Antibody mutations against a bacterial DUF1330 domain-containing protein

Target sequence, whose residues are written without a prefix: MSVLNFSYAIIKDMDQFQQYVQAAAALMEEAGVEVIARGKFSQTKQGDELMPHIAAVFRYKDLQSLEDFYTSEAYKKIIPLRDAACEMTIQIYDE

Starting antibody Fv, with heavy (H:) and light (L:) chains each numbered sequentially: VH: QITLKESGPTLVKPTQTLTLTCTVSGFKVKHSTMHWIRQPPGKALEWLGVIRRDGDKDYNAAFMSRLTITKDNSKNQVVLTMNNMDPVDTATYYCARFNILMGAIMYWGQGTLVTVSS VL: DIQMTQSPSSLSASVGDRVTITCKASQDISDKLAWYQQKPGKAPKLLIYDADLKLTGVPDRFSGSGYGTDFTFTISSLQPEDIATYFCQQTYEYPFTFGQGTKLEIK

This is the structural model for those sequences.
């Protein structure tokens, strides 16, 4: 059963974020991850106010595929870059 | 070092079929979203089509009836085939790698000029 | 198909000048617009994606802005090495159409 990954990145350093995005894109393509949507925060219509961020929605074949991606050695190597670049929230939804 | 190199004939007669091969190094076609784009001399770039890692394709409707994009993962190559060439198809042809998180073409080949004339 | 209208088609400016190039989309494309630089005899090179996100290594003098249908590319202080043709491309939906280009020259 496929799962959706909603990711929100509050940018700390744009140059490092682009390095992270380039590396992550390669890994996601290799893993067969589908990019459903990409957006920049515009405004809060209702609810808690959020810091400006960049968001994306990804589809994974199943929960195991998502876990394999985020625990892979290749992804773990870019986590320090990710954490230097942004404050990332990664949420998982059943689809 | 990432490189993309288009190869094939530089001169084609009207009605003939063009076949161009993009050979890449520094990344694997198997895991990539690959595009073909052309540029007629002095004119705008024209997007031709895409082949994704799973082999799914999308073509520009203006060329769809005579355009085929295929790939050979073992040779690390993407192939463009265009039937029934016409002098208006004279252009520099590029293969390119699309970045799915940036939504843009990150790497372009050198391009190859294909002239269609009698 | 989404038409991209780029203006001007050519531009002549002096070193140090502020240069502005615009692209207008025939429909709302959100921020899904890229800017490319193409030097004579070379392939295009990505400068900016998602309208205003500058690629690592692109000089600070380059910037982009816009959302929806109206987009602007700016060189704040033109340098001799900036002689090129500049293209926008929408990446909102296939076919990913390009503007016709702006040929930039130094006076």
């Amino acid at each position: 059963m496929s799962v959706l990954n909603f990711s929100y990145a509050i940018i700390k350093d744009m140059d490092q974020f682009q390095q992270y995005v380039q590396a992550a894109a390669a890994l996601m393509e290799e893993a067969g991850v589908e990019v459903i949507a990409r957006g920049k925060f515009s405004q809060t219509k209702q609810g808690d106010e959020l810091m400006p961020h960049i968001a994306a929605v990804f589809r994974y074949k199943d929960l195991q595929s998502l876990e394999d991606f985020y625990t892979s050695e290749a992804y773990k190597k870019i986590i320090p870059l990710r954490d230097a670049a942004c404050e990332m929230t990664i949420q998982i939804y059943d689809e | 070092q990432i490189t993309l190199k288009e190869s094939g004939p530089t001169l084609v007669k009207p009605t003939q079929t063009l076949t161009l091969t993009c050979t890449v190094s520094g990344f694997k076609v198997k895991h990539s979203t690959m595009h073909w784009i052309r540029q007629p001399p002095g004119k705008a770039l024209e997007w031709l089509g895409v082949i994704r890692r799973d082999g799914d394709k999308d073509y520009n409707a203006a060329f769809m009836s005579r355009l085929t994009i295929t790939k050979d993962n073992s040779k690390n190559q993407v192939v463009l085939t265009m039937n029934n060439m016409d002098p208006v198809d004279t252009a520099t042809y590029y293969c390119a790698r699309f970045n799915i998180l940036m939504g843009a073409i990150m790497y372009w080949g050198q391009g190859t000029l294909v002239t269609v004339s009698s | 198909d989404i038409q991209m209208t780029q203006s001007p088609s050519s531009l002549s400016a002096s070193v140090g000048d502020r240069v502005t190039i615009t692209c207008k989309a025939s429909q709302d494309i959100s921020d899904k617009l890229a800017w490319y630089q193409q030097k004579p005899g070379k392939a295009p090179k990505l400068l900016i994606y998602d309208a205003d996100l500058k690629l690592t290594g692109v000089p600070d003098r380059f910037s982009g802005s816009g959302y929806g249908t109206d987009f602007t590319f700016t060189i704040s202080s033109l340098q001799p090495e900036d002689i090129a043709t500049y293209f926008c491309q929408q990446t909102y939906e296939y076919p990913f159409t390009f503007g016709q280009g702006t040929k930039l020259e130094i006076k």

All structures and binding effects described here are computed, and none is an experimental measurement.

1. What does H:L101I do in CDR-H3? Result: it is predicted to be tolerated, and the starting design remains the current lead. Like leucine, isoleucine nestles against V21, A24, A25, M28 and F58 while its backbone hydrogen-bonds to R38. This hydrophobic patch seems to accept different branching in a side chain of the same size.

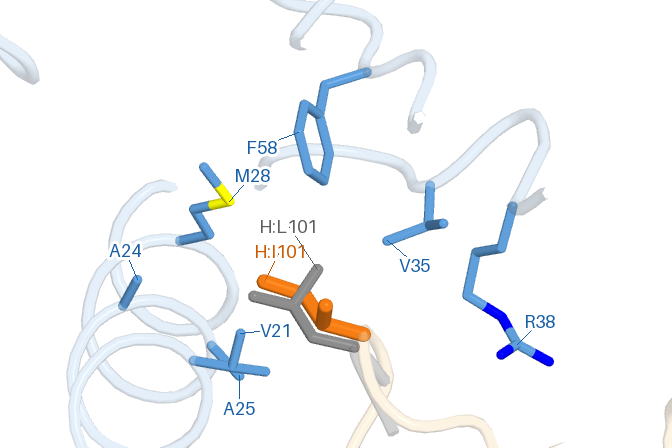
H:L101I with V21, A25, M28 and F58, showing the old side chain in gray, the new in orange and target residues in blue. Each close-up shows one of several predicted models, with close polar atoms joined by dashes; only those that persist from model to model count as bonds in the text.

2. How does L:D31I fare in CDR-L1? Result: computed binding goes down. The aspartate forms a salt bridge with K40, whereas isoleucine can only rest against that lysine. The backbone hydrogen bond from L:D50 to K40 also disappears, along with some packing at Q22 and R38. Nonpolar contact is probably a poor substitute for the charge pair.

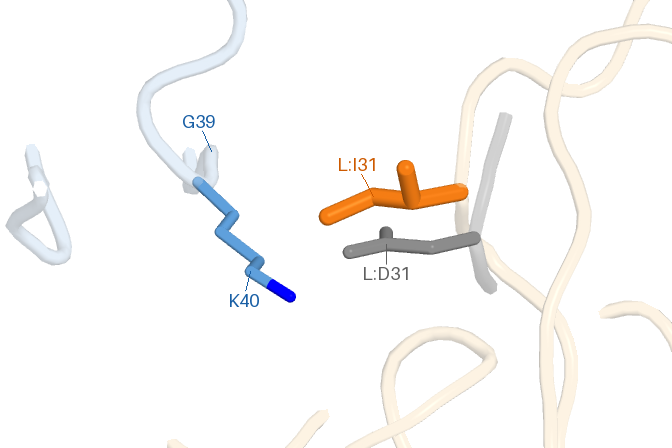
L:D31I beside target residues G39 and K40.

3. What happens when H:S32R and L:D52S are made together? Result: the pair is predicted to be severely damaging. In the current lead, H:S32 of CDR-H1 only grazes E29, while L:D52 of CDR-L2 forms a salt bridge with K40. The mutant cannot be placed reliably on the target. The bulky arginine, the missing carboxylate or both could be responsible.

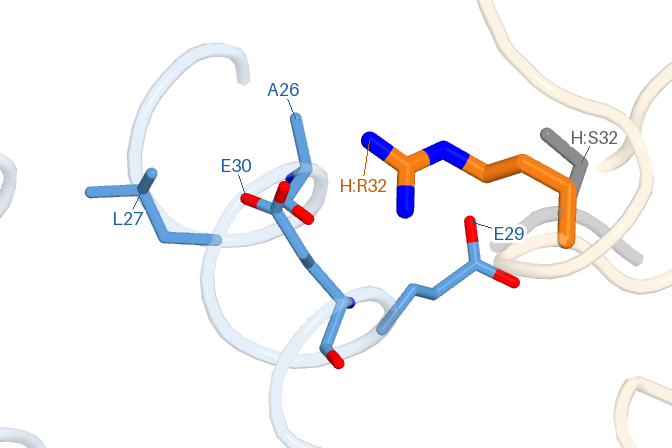
H:S32R overlaid on the lead's pose, near A26, L27, E29 and E30.

4. What about H:N99S in CDR-H3 with L:L53Y in CDR-L2? Result: this mutant is a poorer predicted binder. Serine, like asparagine, makes only glancing contact. Tyrosine keeps the leucine's contacts with M14 and K40 and adds F17 and Q18. Elsewhere, H:T33 stops hydrogen-bonding to E29, and heavy-chain contacts shift toward G32, V33 and E34. Neither mutation can be blamed alone, but a wider footprint evidently guarantees no gain.

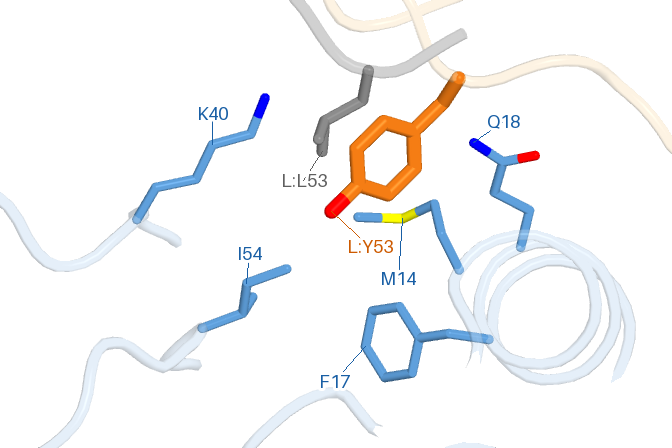
L:L53Y among target residues M14, F17, Q18, K40 and I54.

5. How does the complex respond to L:D31T? Result: the mutation is predicted to destabilize it greatly, and no dependable binding pose emerges. Threonine is polar but uncharged, so it cannot reproduce the aspartate's salt bridge with K40. That loss is the likely cost, although the contacts do not explain why threonine fares worse than isoleucine.

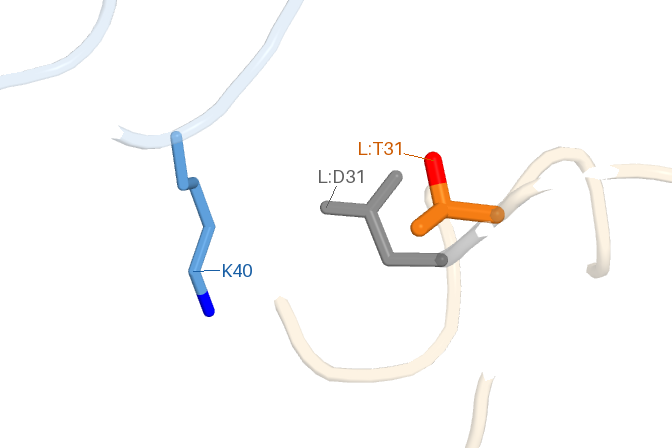
L:D31T with the target's K40.

6. What follows from the framework mutation L:Y49K? Result: computed binding goes down sharply. The tyrosine lies against Q18, and with lysine there the antibody's placement becomes uncertain. Plausibly, the interface needs the broad aromatic surface, or a positive charge is unwelcome near R38. Framework residues can matter as much as the loops.

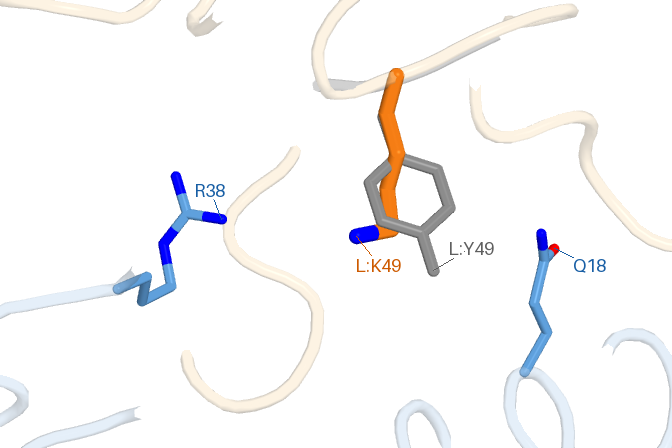
L:Y49K superimposed on the lead's pose, with Q18 and R38.

7. What is the effect of H:N99L? Result: it is predicted to stabilize the complex, and this mutant becomes the current lead. Asparagine brushes Q22 and A25, and leucine touches A25 and E29 just as lightly. The neighboring H:I100, however, gains backbone hydrogen bonds to E29 and R38, while its packing against E29 and the hydrogen bonding from H:T33 to E29 are lost. Leucine may help indirectly, by changing how CDR-H3 sits.

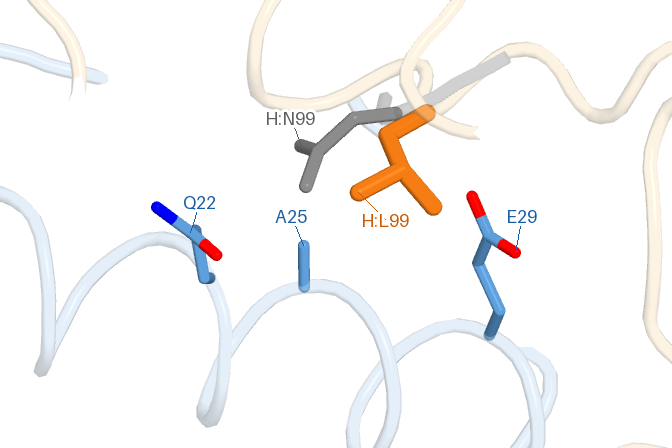
H:N99L alongside target residues Q22, A25 and E29.

8. How do H:R53Y and L:K32Q perform together? Result: they give a far poorer predicted binder, with no trustworthy pose. In the current lead, H:R53 of CDR-H2 hydrogen-bonds to the backbone of E29 and contacts G32, while L:K32 of CDR-L1 lies against the similarly charged R38. Any relief from removing that repulsion is apparently outweighed, but the cost cannot be assigned to either mutation.

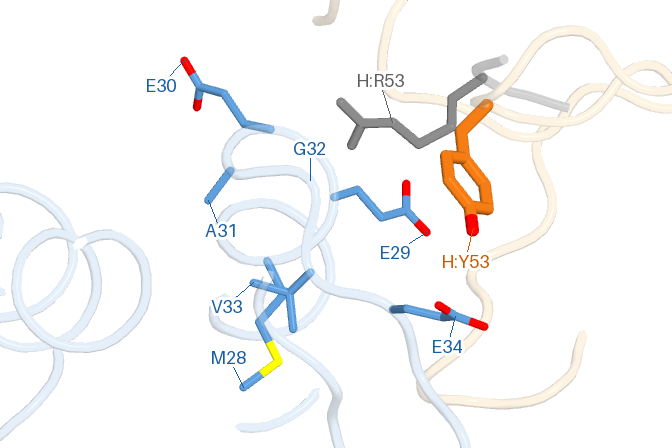
H:R53Y overlaid on the lead's pose, beside target residues M28 through E34.

9. What does L:D52S do by itself? Result: it is predicted to be highly damaging. Short, neutral serine cannot replace the aspartate's salt bridge with K40, and the model finds no convincing arrangement of the complex. This suggests that L:D52S is enough to account for mutant 3, though H:S32R remains untested alone.

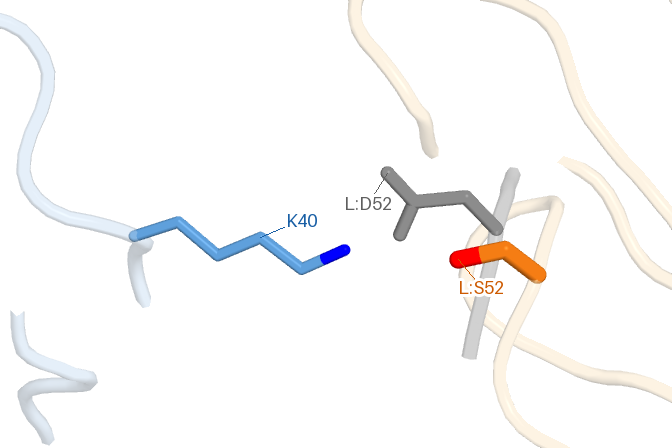
L:D52S with the target's K40.

10. What comes of H:M106V in CDR-H3? Result: computed binding goes up, and the mutation joins H:N99L in the current lead. Valine leans on Q22 just as methionine does. Farther away, L:T56 and the backbone of L:G57 gain hydrogen bonds to D15, while H:L101 loses its backbone bond to R38. The more compact side chain may let the light chain settle better against the target's helix.

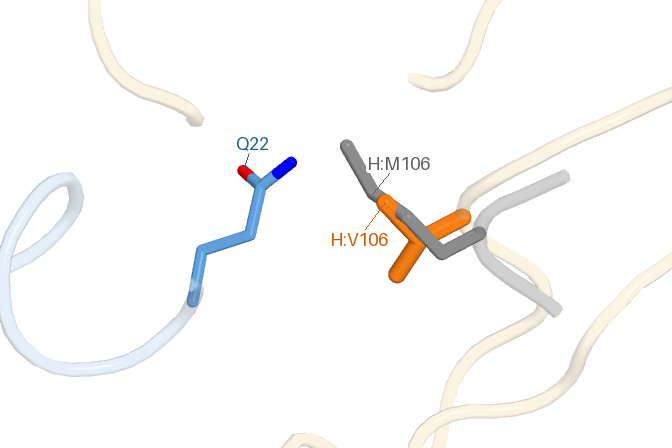
H:M106V next to the target's Q22.

11. And what of H:V106D at the same position? Result: it is predicted to destabilize the complex, so valine stays. Aspartate replaces packing against Q22 with a hydrogen bond, and some heavy-chain contacts form at E29 and E30. However, the salt bridge from H:R97 to E29 disappears, as do hydrogen bonds from H:Y107 to Q22 and from L:T56 to D15. A charge here seems to disturb more than it contributes.

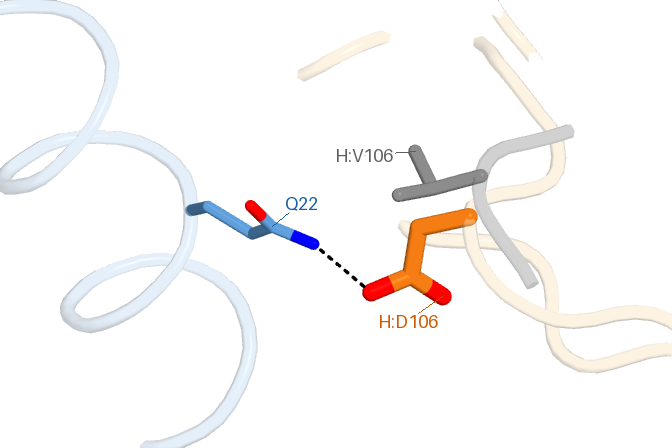
H:V106D next to the target's Q22.

12. How does H:L101T compare with the current lead? Result: it is a poorer predicted binder. Leucine now contacts V21, A25, V35 and F58. Threonine keeps A25 and V35 and picks up M28, but no longer reaches V21 or F58. A shorter, partly polar side chain probably covers this hydrophobic patch less well.

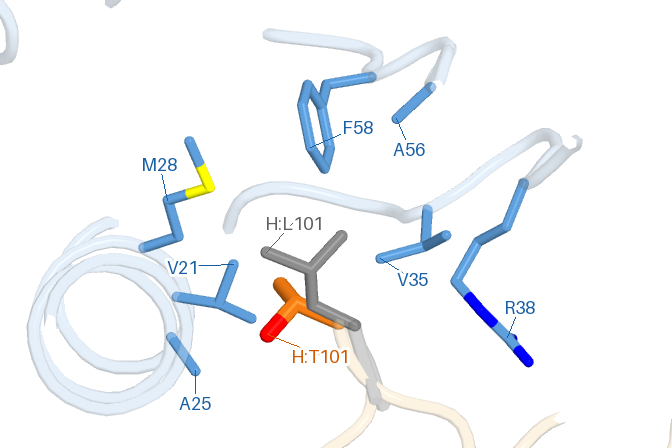
H:L101T amid target residues V21, A25, M28, V35 and F58.

13. What if H:H31F in CDR-H1 is combined with H:L99I? Result: computed binding is essentially unchanged, and neither mutation is carried forward. Phenylalanine sits against E30 as histidine does. Isoleucine only skims A25 and E29, whereas leucine in the current lead rests against A25. Some contacts with G32, Q22 and D15 fade elsewhere. These substitutions seem acceptable together, although opposing effects could be cancelling.

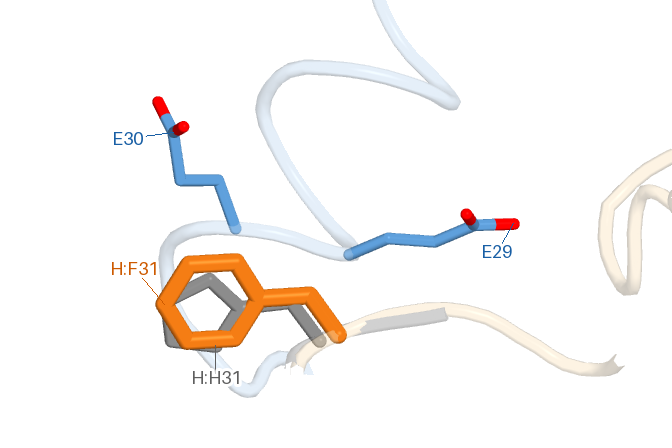
H:H31F beside target residues E29 and E30.

14. Where does H:L101V leave the design? Result: computed binding goes down, and leucine is retained. Valine touches A25, M28, V35 and F58 but misses V21. Because valine is nonpolar, hydrophobicity alone appears insufficient. Leucine and isoleucine reach V21 while valine and threonine do not, which suggests that length matters here.

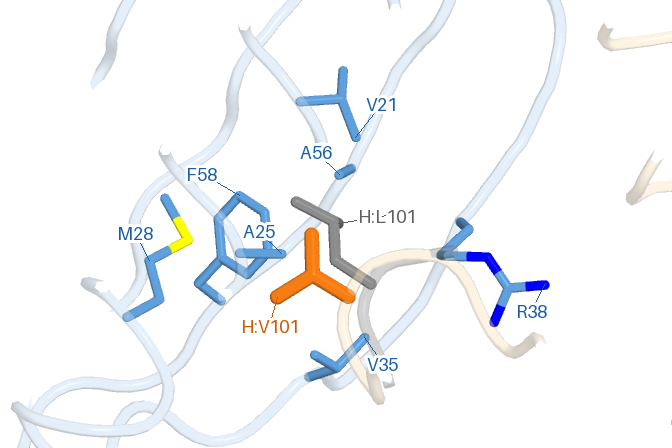
H:L101V amid target residues V21, A25, M28, V35 and F58.

15. What do L:D31N and L:D52N do as a pair? Result: they are predicted to destabilize the complex severely, leaving its geometry unresolved. Each aspartate forms a salt bridge with K40 in the current lead. Asparagine has nearly the same shape and can still hydrogen-bond, so the outcome points to a need for negative charge, in agreement with the single mutations at these sites.

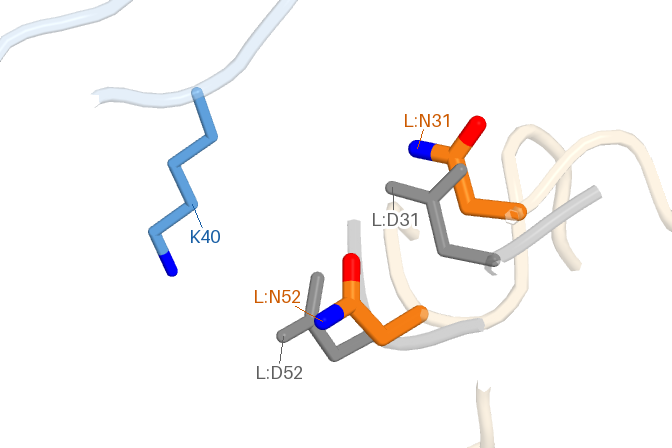
L:D31N and L:D52N with the target's K40.

16. How does H:R52E with L:K32R turn out? Result: the combination is predicted to be advantageous, and both mutations enter the current lead. In CDR-H2, neither H:R52 nor H:E52 contacts the target consistently. L:R32, like the lysine, is close to the positive R38, but it also lies against that residue and hydrogen-bonds to its backbone. H:I100 regains packing with E29 and H:L101 its backbone bond to R38, while H:R53 leaves G32. The new arginine's contacts may outweigh the repulsion, but the heavy-chain charge reversal could also contribute, and neither is tested alone.

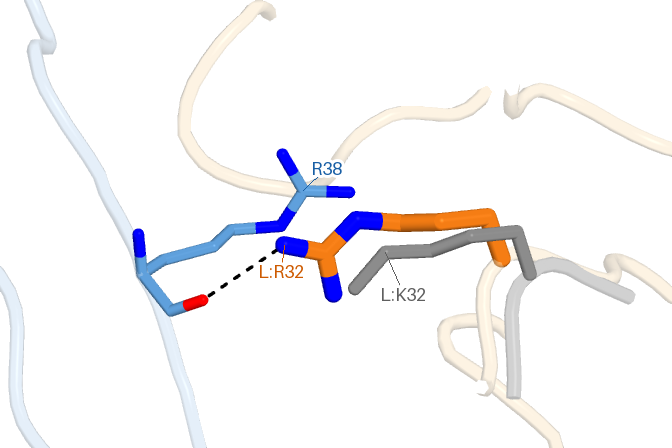
L:K32R beside the target's R38.

17. What happens with L:K54I and L:L55R in CDR-L2? Result: computed binding goes down steeply, and the current lead stands. L:I54 only grazes Q18, as the lysine does. L:R55 trades the leucine's faint contacts for a hydrogen bond to Q22. Meanwhile, L:T56 gains contact with Q18 but loses its packing against D15 and its bond to that residue's backbone, and H:I100 loses packing with E29. A disturbed loop may be the cause, though neither mutation can be singled out.

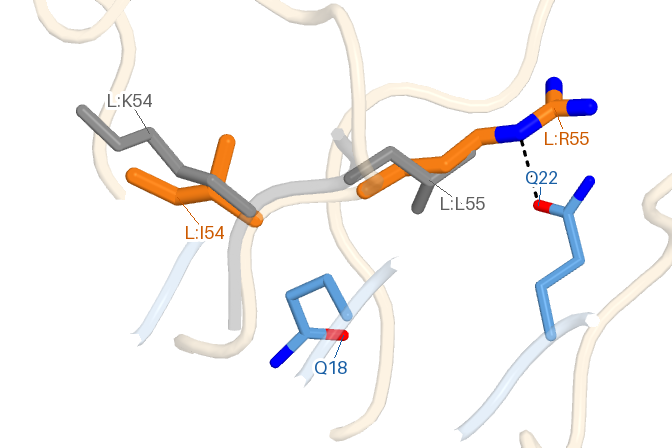
L:K54I and L:L55R with target residues Q18 and Q22.

The best design overall is mutant 16, which carries H:R52E, H:N99L, H:M106V and L:K32R. It is a far better predicted binder than the starting antibody, and its interface is modelled with confidence.

Its sequence is: VH: QITLKESGPTLVKPTQTLTLTCTVSGFKVKHSTMHWIRQPPGKALEWLGVIERDGDKDYNAAFMSRLTITKDNSKNQVVLTMNNMDPVDTATYYCARFLILMGAIVYWGQGTLVTVSS VL: DIQMTQSPSSLSASVGDRVTITCKASQDISDRLAWYQQKPGKAPKLLIYDADLKLTGVPDRFSGSGYGTDFTFTISSLQPEDIATYFCQQTYEYPFTFGQGTKLEIK

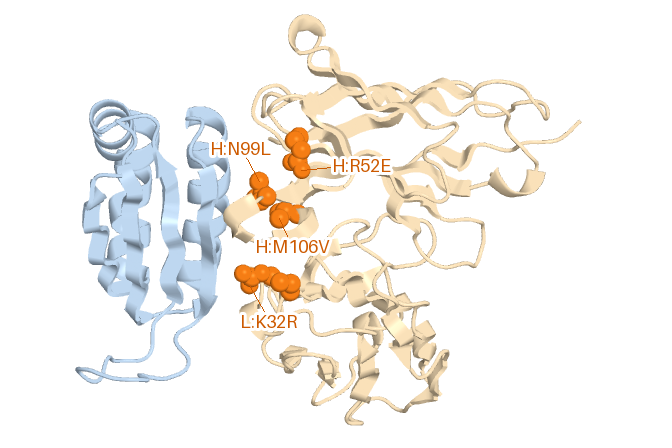
The whole final complex, with the target in pale blue, the antibody in pale orange and side chains that differ from the start as orange spheres.

What, then, does this target want from a binder? The predictions favor negative charge around K40, supplied by L:D31 and L:D52, and a hydrophobic side chain of leucine's size at H:101 to cover V21, A25, V35 and F58. Along the target's helix, they favor leucine over asparagine at H:99, compact nonpolar valine at H:106, and tyrosine over lysine at L:49. Arginine at L:32 is favored in company with H:E52. Salt bridges from H:R97 to E29 and L:D50 to R38, and the backbone hydrogen bonds of H:I100, also support the modelled interface, although no mutation probes those positions.

The predictions argue against neutralizing the aspartates at L:31 and L:52, shortening H:101, placing an acid at H:106, or making the paired changes of mutants 4, 8 and 17. They also caution against valuing a new hydrogen bond without checking which existing contacts are lost as it forms.